# Designing a minibinder for an MPN domain-containing protein

A tryptophan, the only one at the site studied here, sits in a strand of the target, an MPN domain-containing protein. The binder is a 63-residue miniprotein.

Target sequence: MTYACSAATIGRLSEDIFAHARACHPQECCGLVILTPDDCQYRPCINTSPEPHRHFLITPEDYLSASAAGTIIALVHSHPDGPPELSPADKAAMRHSACSWWLVCGDSIYRFGDENELT

Starting binder: MLLTKKELKELIKKMKKILAEEFGMTEAELEVVVKQLKRRFGDNATKEEVEKFFNASIFHSNN

The two are predicted to dock like this:
């Protein structure tokens, strides 16, 4: 699946994503980027992992709500103290997903995908 | 088409095993997912709804 997002759109999403990561710090944030008929938007999700400082778990409720509102094009999470790399568990989960994974680490967002890249 | 209670229990068991083995989900994380499933559907879910629900829960970061 391929979606074109302008630089301006990516900038706005990044601002929302960084704000969420800051609000969740030192816990991992998580959320979803969706494409609606009008816009791309970031939907912050509740991290329900029993160990949220090192792990994230997006609830099925948050995922299904986002899916009903639009097409999920990216999954977002943060590493408050970890490297800018997907863990082995992240890579396994990304291979089963249909979307890009975006990782917040420090002041940067790193984007990963197996099939398609946002352009 | 709704699953019987027996079919639902077996499907939940199967999906939990997949999430544990393939994605490294802990029992504590799986308890969260099952609780959310029960809250949303009670005992009244189709196979497709259960599978979609568990597939939506594979998004986690774990070692």

Every structure and binding outcome here is computed rather than measured. Each round mutates the best design so far, called the reference. Target residues are always labelled as such, and all others belong to the binder.

## Round 1: H60F and N62A

True or false: H60F with N62A costs the binder some binding.

Result: False; predicted binding is about the same, and the starting design remains the reference.

Neither design settles convincingly on the target. Exchanging one ring for another at strand position 60 while trimming loop position 62 leaves no reliable interface to interpret.

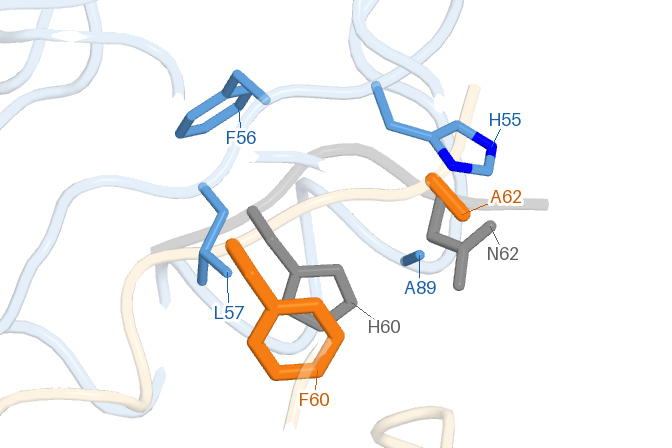
H60F and N62A near target H55, F56, L57 and A89, with old side chains gray, new ones orange and target residues blue. The close-ups each come from a single predicted structure, whose polar contacts are dashed; only those that persist from model to model count as bonds in the text.

## Round 2: M1Q, E31K, V32I and N62A

Do M1Q, E31K, V32I and N62A make the binder less effective?

Result: No; it is predicted to bind about equally well, and the reference stays.

In this variant, I32 in helix 2 rests against target P50, and the A62 backbone hydrogen-bonds to target S87. Q1 at the chain's start and K31 in helix 2 find no lasting partner. The new contacts bring no clear advantage.

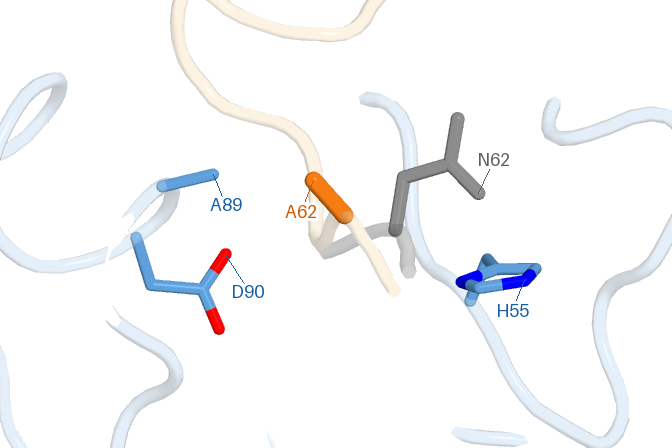
N62A beside target H55, A89 and D90.

## Round 3: M15Q, V32I, K52E and H60G

Is the variant with M15Q, V32I, K52E and H60G an upgrade or a downgrade?

Result: A large predicted upgrade, and all four mutations enter the reference.

The previously uncertain placement becomes defined. G60 pairs backbone to backbone with target F56, and I32 lies against target P50 and L57. Q15 in helix 1 and E52 in helix 3 make no consistent contact. Glycine, lacking a side chain, plausibly lets the two strands approach closely, although this round cannot divide the credit.

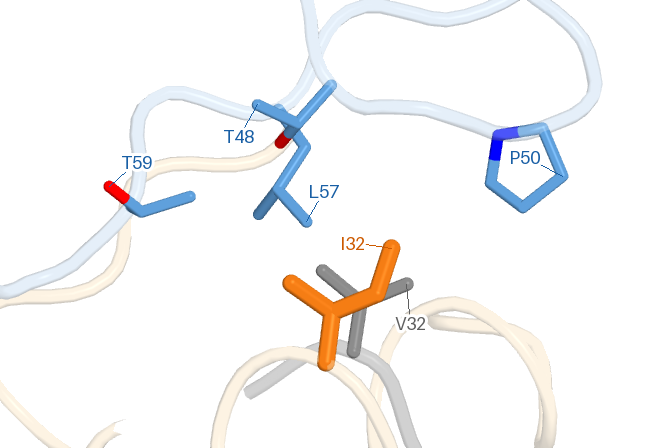
V32I among target T48, P50, L57 and T59.

## Round 4: E22Y, I32T, R40V and I58R

Would you keep or drop the variant with E22Y, I32T, R40V and I58R?

Result: Drop it; predicted binding suffers greatly.

In the reference, E22 in helix 1 only grazes target A92, as R40 in helix 2 does target L64. I32 covers target P50 and L57, while strand residue I58 nestles among target F56, Y63, L75 and W101 and pairs with the backbone of target I58. The variant has no dependable placement. Making both isoleucines polar may disrupt packing, but no single mutation can be blamed.

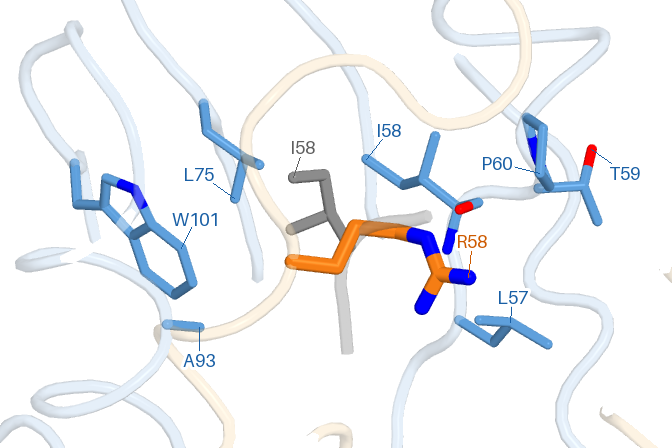
I58R overlaid on the reference pose, near target I58, L75 and W101.

## Round 5: S61L

Where does S61L stand relative to the reference?

Result: Far behind in predicted binding, so S61 stays.

The backbone of strand residue S61 hydrogen-bonds to target S87 and D90. With leucine, the binder no longer docks convincingly. Leucine can offer the same backbone bonds, so the likely trouble is fitting its larger, greasy side chain into this polar spot.

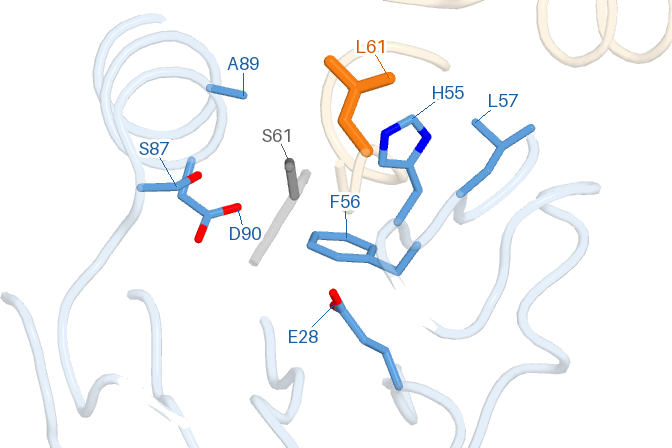
S61L overlaid on the reference pose, near target H55, S87 and D90.

## Round 6: N62V

True or false: N62V costs the binder some binding.

Result: False; predicted binding is roughly retained, and the reference is unchanged.

N62 hydrogen-bonds to target E28 and the backbones of target H53 and R54, and touches target H79. V62 instead leans on target H55. Elsewhere, I32 gains target T48, while F23 loses target A92 and A93 and E29 loses its bond to target S49. The asparagine's polar network appears replaceable, perhaps because water competes for such bonds.

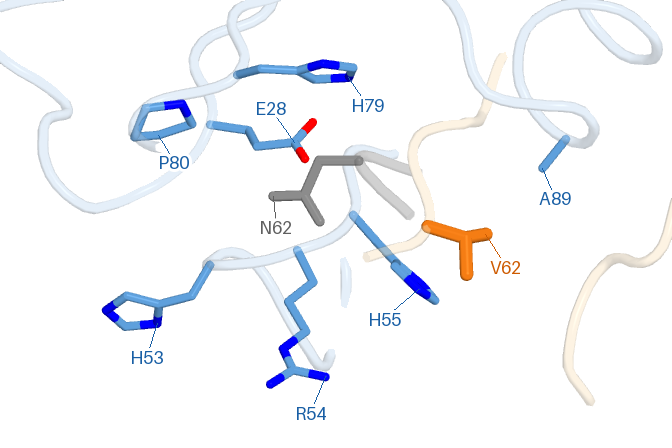
N62V near target E28, R54, H55 and H79.

## Round 7: N44K and S57A

Do N44K and S57A make the binder less effective?

Result: No, more effective by prediction; both mutations join the reference.

Loop position 44 has no steady target partner before or after. Position 57, just ahead of the strand, touches target P60 as either serine or alanine. A methyl group may suit the nonpolar proline ring better than a hydroxyl-bearing side chain, though a contribution from N44K cannot be excluded.

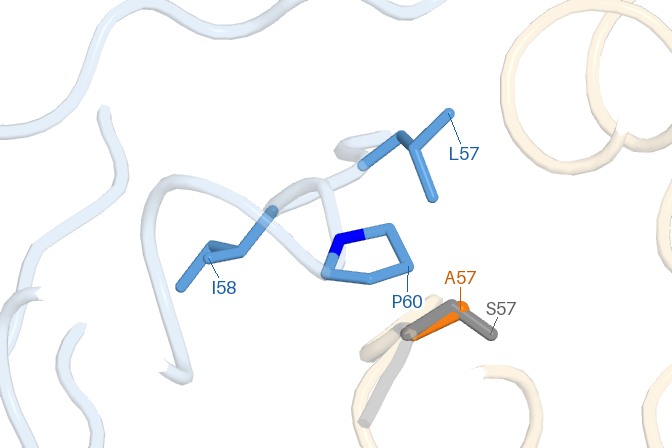
S57A beside target L57, I58 and P60.

## Round 8: I58N and G60P

Is I58N with G60P an upgrade or a downgrade?

Result: A large predicted downgrade; neither is carried forward.

I58 and G60 pair with the backbones of target I58 and F56, respectively, and the variant loses any credible docking. Proline lacks the backbone NH used in strand pairing, while asparagine is a short, polar substitute beside target Y63, L75 and W101. Either change could be responsible.

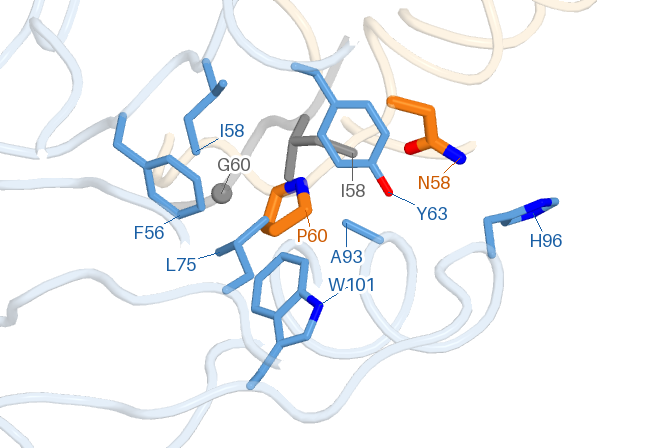
I58N and G60P overlaid on the reference pose, near target F56, I58, Y63 and W101.

## Round 9: R39M and G60S

Would you keep or drop R39M with G60S?

Result: Drop it; modelled binding falls sharply.

Methionine removes the salt bridge from R39 in helix 2 to target E61, although R40 forms one instead. S60 preserves the backbone bond to target F56, presses against that residue and hydrogen-bonds to target D90. Meanwhile, E29 loses its bonds to target S49 and H55. Serine may be nudging the binder out of position, but its effect cannot be separated from that of R39M.

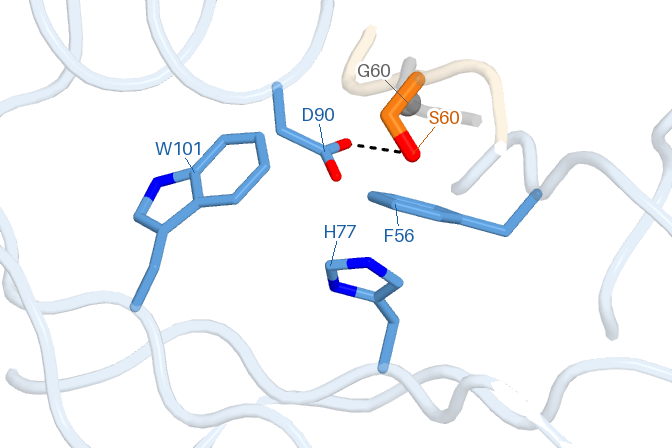
G60S among target F56, H77, D90 and W101.

## Round 10: K14E

Where does K14E stand relative to the reference?

Result: Far behind in computed binding, so K14 stays.

Neither side chain at this helix 1 position steadily touches the target, yet the binder shifts. F23 leaves target A92 and A93, and E29 loses its bond to target S49, while new packing forms at target T48, Y63 and L64. Direct contacts do not explain the loss; charge reversal might disturb the binder's fold or its long-range electrostatics.

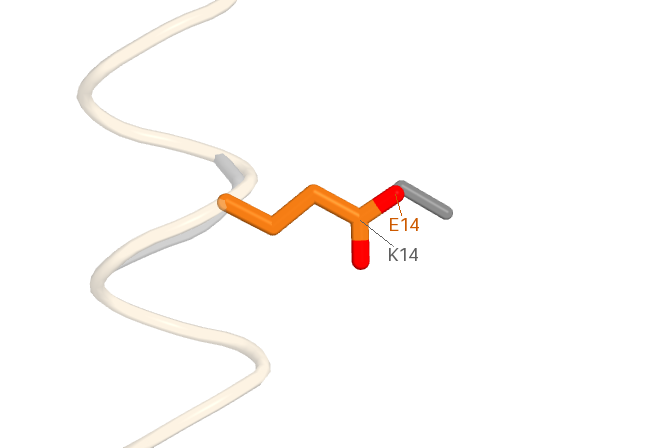
K14E with the old binder overlaid on the new pose and no target residue near enough to draw.

## Round 11: A57S and N62I

True or false: A57S with N62I costs the binder some binding.

Result: True, predicted binding is weaker, and the reference stands.

A57 sits against target P60, whereas S57 only brushes target I58 and P60. I62 keeps the backbone pairing with target R54 but gives up contacts with target H53 and H79. Since valine is tolerated at 62 and alanine at 57 accompanies the gain in round 7, A57S is the likelier cause, though it is not tested alone.

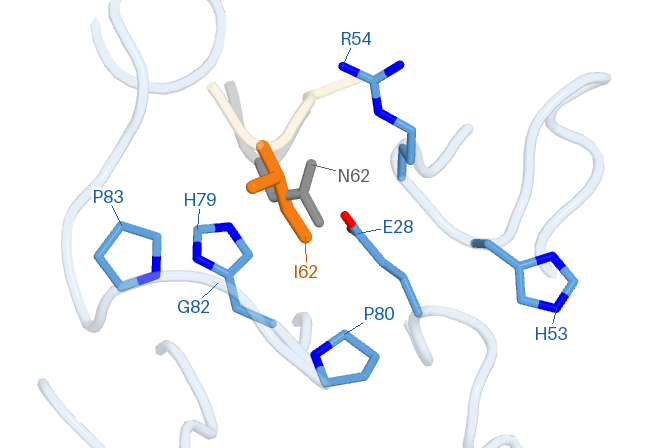
N62I near target H53, R54, H79 and G82.

## Round 12: G60H

Does G60H make the binder less effective?

Result: Yes, it is predicted to be far less effective; glycine stays.

Restoring the starting histidine removes the backbone bond to target F56, leaving only glancing contacts with target F56, L57, D90 and W101. E29 also lets go of target S49 and H55, and new contacts with target Y63 and H96 fail to compensate. This isolates the value of G60 and suggests that a ring obstructs strand pairing.

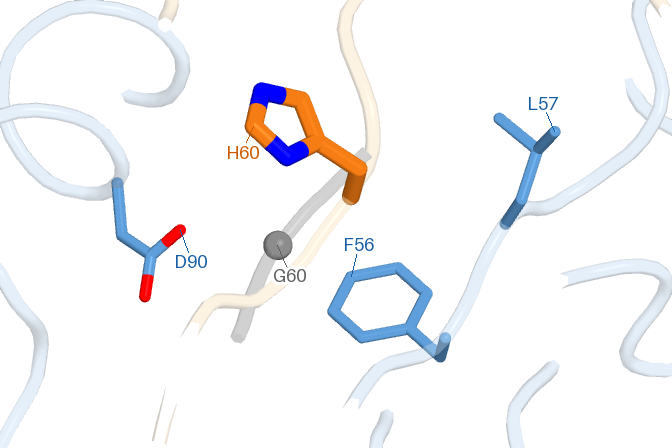
G60H beside target F56, L57 and D90.

## Round 13: I58K

Is I58K an upgrade or a downgrade?

Result: A predicted upgrade, and it becomes the reference.

K58 retains the backbone bond to target I58 and the packing against target Y63 and L75, while trading target F56 and W101 for target S97. Elsewhere, some packing is lost, but N55 gains a hydrogen bond to target H96, and S61 and N63 gain bonds to target H55. Lysine's hydrocarbon stem probably supplies the nonpolar contact while its charged tip reaches more polar surroundings.

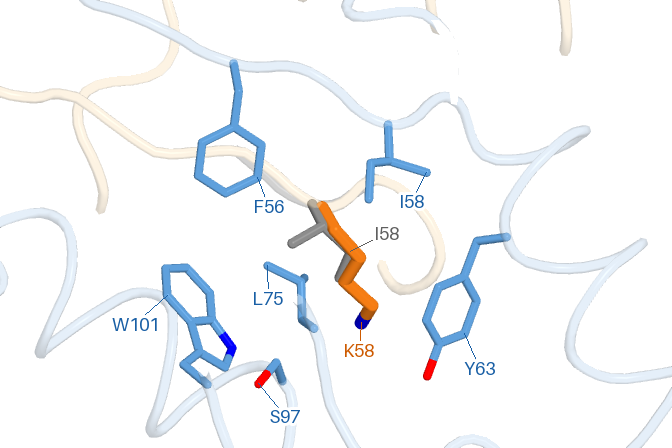
I58K among target F56, Y63, L75, S97 and W101.

## Round 14: N55P and N62I

Would you keep or drop N55P with N62I?

Result: Drop it; binding is expected to suffer badly.

In the reference, N55 in helix 3 hydrogen-bonds to target H96, and N62 engages target R54, H79 and G82. The variant cannot be placed with confidence. Proline removes the side-chain amide and may distort the helix, but N62I could share the blame.

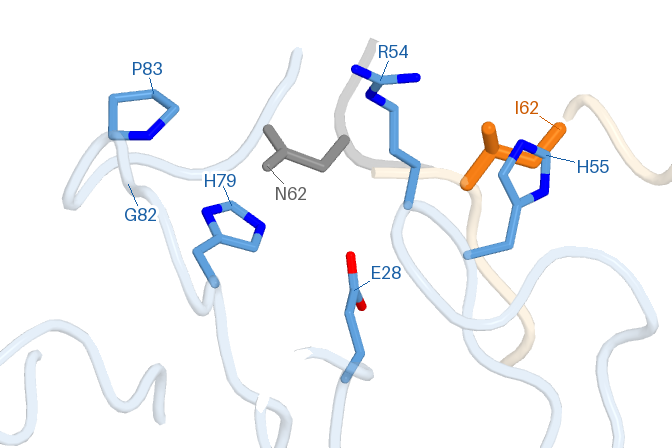
N62I overlaid on the reference pose, near target R54, H79 and G82.

## Round 15: G60V

Where does G60V stand relative to the reference?

Result: Far behind in predicted binding, so G60 remains.

Valine touches target I58 but forfeits the backbone bond to target F56, and E29 loses its bonds to target S49 and H55. As with histidine, added bulk seems incompatible with the close approach that glycine allows.

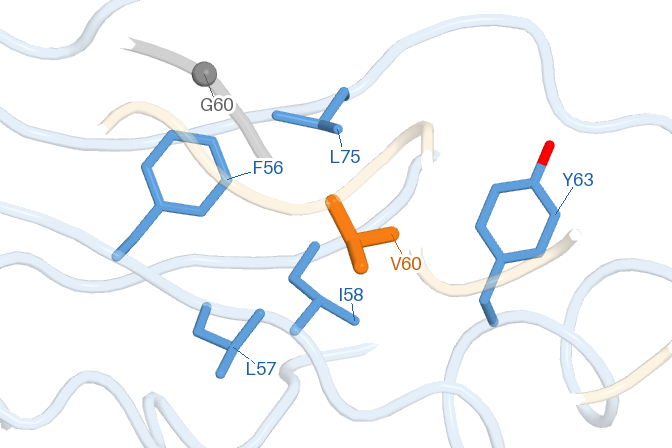
G60V near target F56, L57 and I58, with the old binder overlaid on the new pose.

## Round 16: Q36R

True or false: Q36R costs the binder some binding.

Result: False; computed binding holds about level, and the reference keeps Q36.

Q36 in helix 2 hydrogen-bonds to target T59 and E61. Arginine still lies against both but replaces those bonds with a salt bridge to target E61. Packing gains at E52, F53 and K58 accompany lost contacts at F23 and E29, and the exchanges appear to cancel.

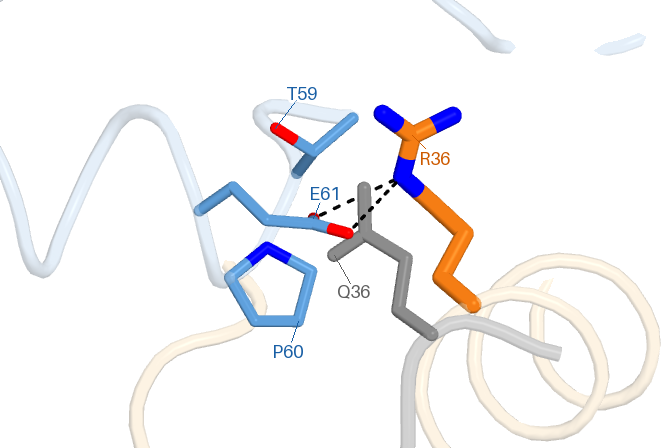
Q36R beside target T59, P60 and E61.

## What this target wants from a binder

The best design comes from round 13 and carries M15Q, V32I, N44K, K52E, S57A, I58K and H60G. Its interface is confidently modelled, and its predicted binding is far better than the starting design's.

Final binder: MLLTKKELKELIKKQKKILAEEFGMTEAELEIVVKQLKRRFGDKATKEEVEEFFNAAKFGSNN

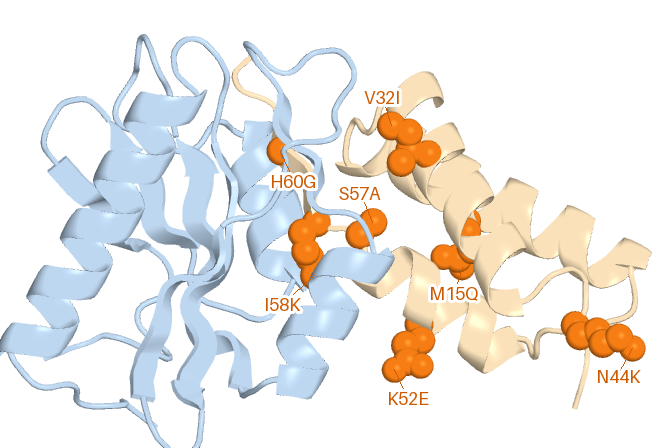
The whole final complex, with the target pale blue, the binder pale orange and side chains that differ from the start as orange spheres.

The predictions favor a binder strand that pairs with the target's backbone: K58 with target I58 and G60 with target F56, continuing into the loop with N62 and target R54. Glycine is strongly preferred at 60. At 58, lysine outperforms isoleucine, suggesting a long nonpolar stem with a polar tip, although arginine fares poorly alongside other mutations. Small, polar serine suits 61, while 62 accepts valine as well as asparagine.

Around the strand, the favored design places nonpolar side chains on the target: I32 on target P50 and L57; V33, F53, A56 and A57 around target P60; and F23 on target A92 and H96. Polar partners complete the surface, with E29 at target S49 and H55, Q36 and R39 at target E61, and N55 at target H96. Arginine also serves at 36, but most of these positions are not tested individually.

The predictions argue against bulk at 60, leucine at 61 and charge reversal at K14, even though that residue lies outside the interface. Prolines at 55 and 60 also look risky, although each is tried only with another mutation.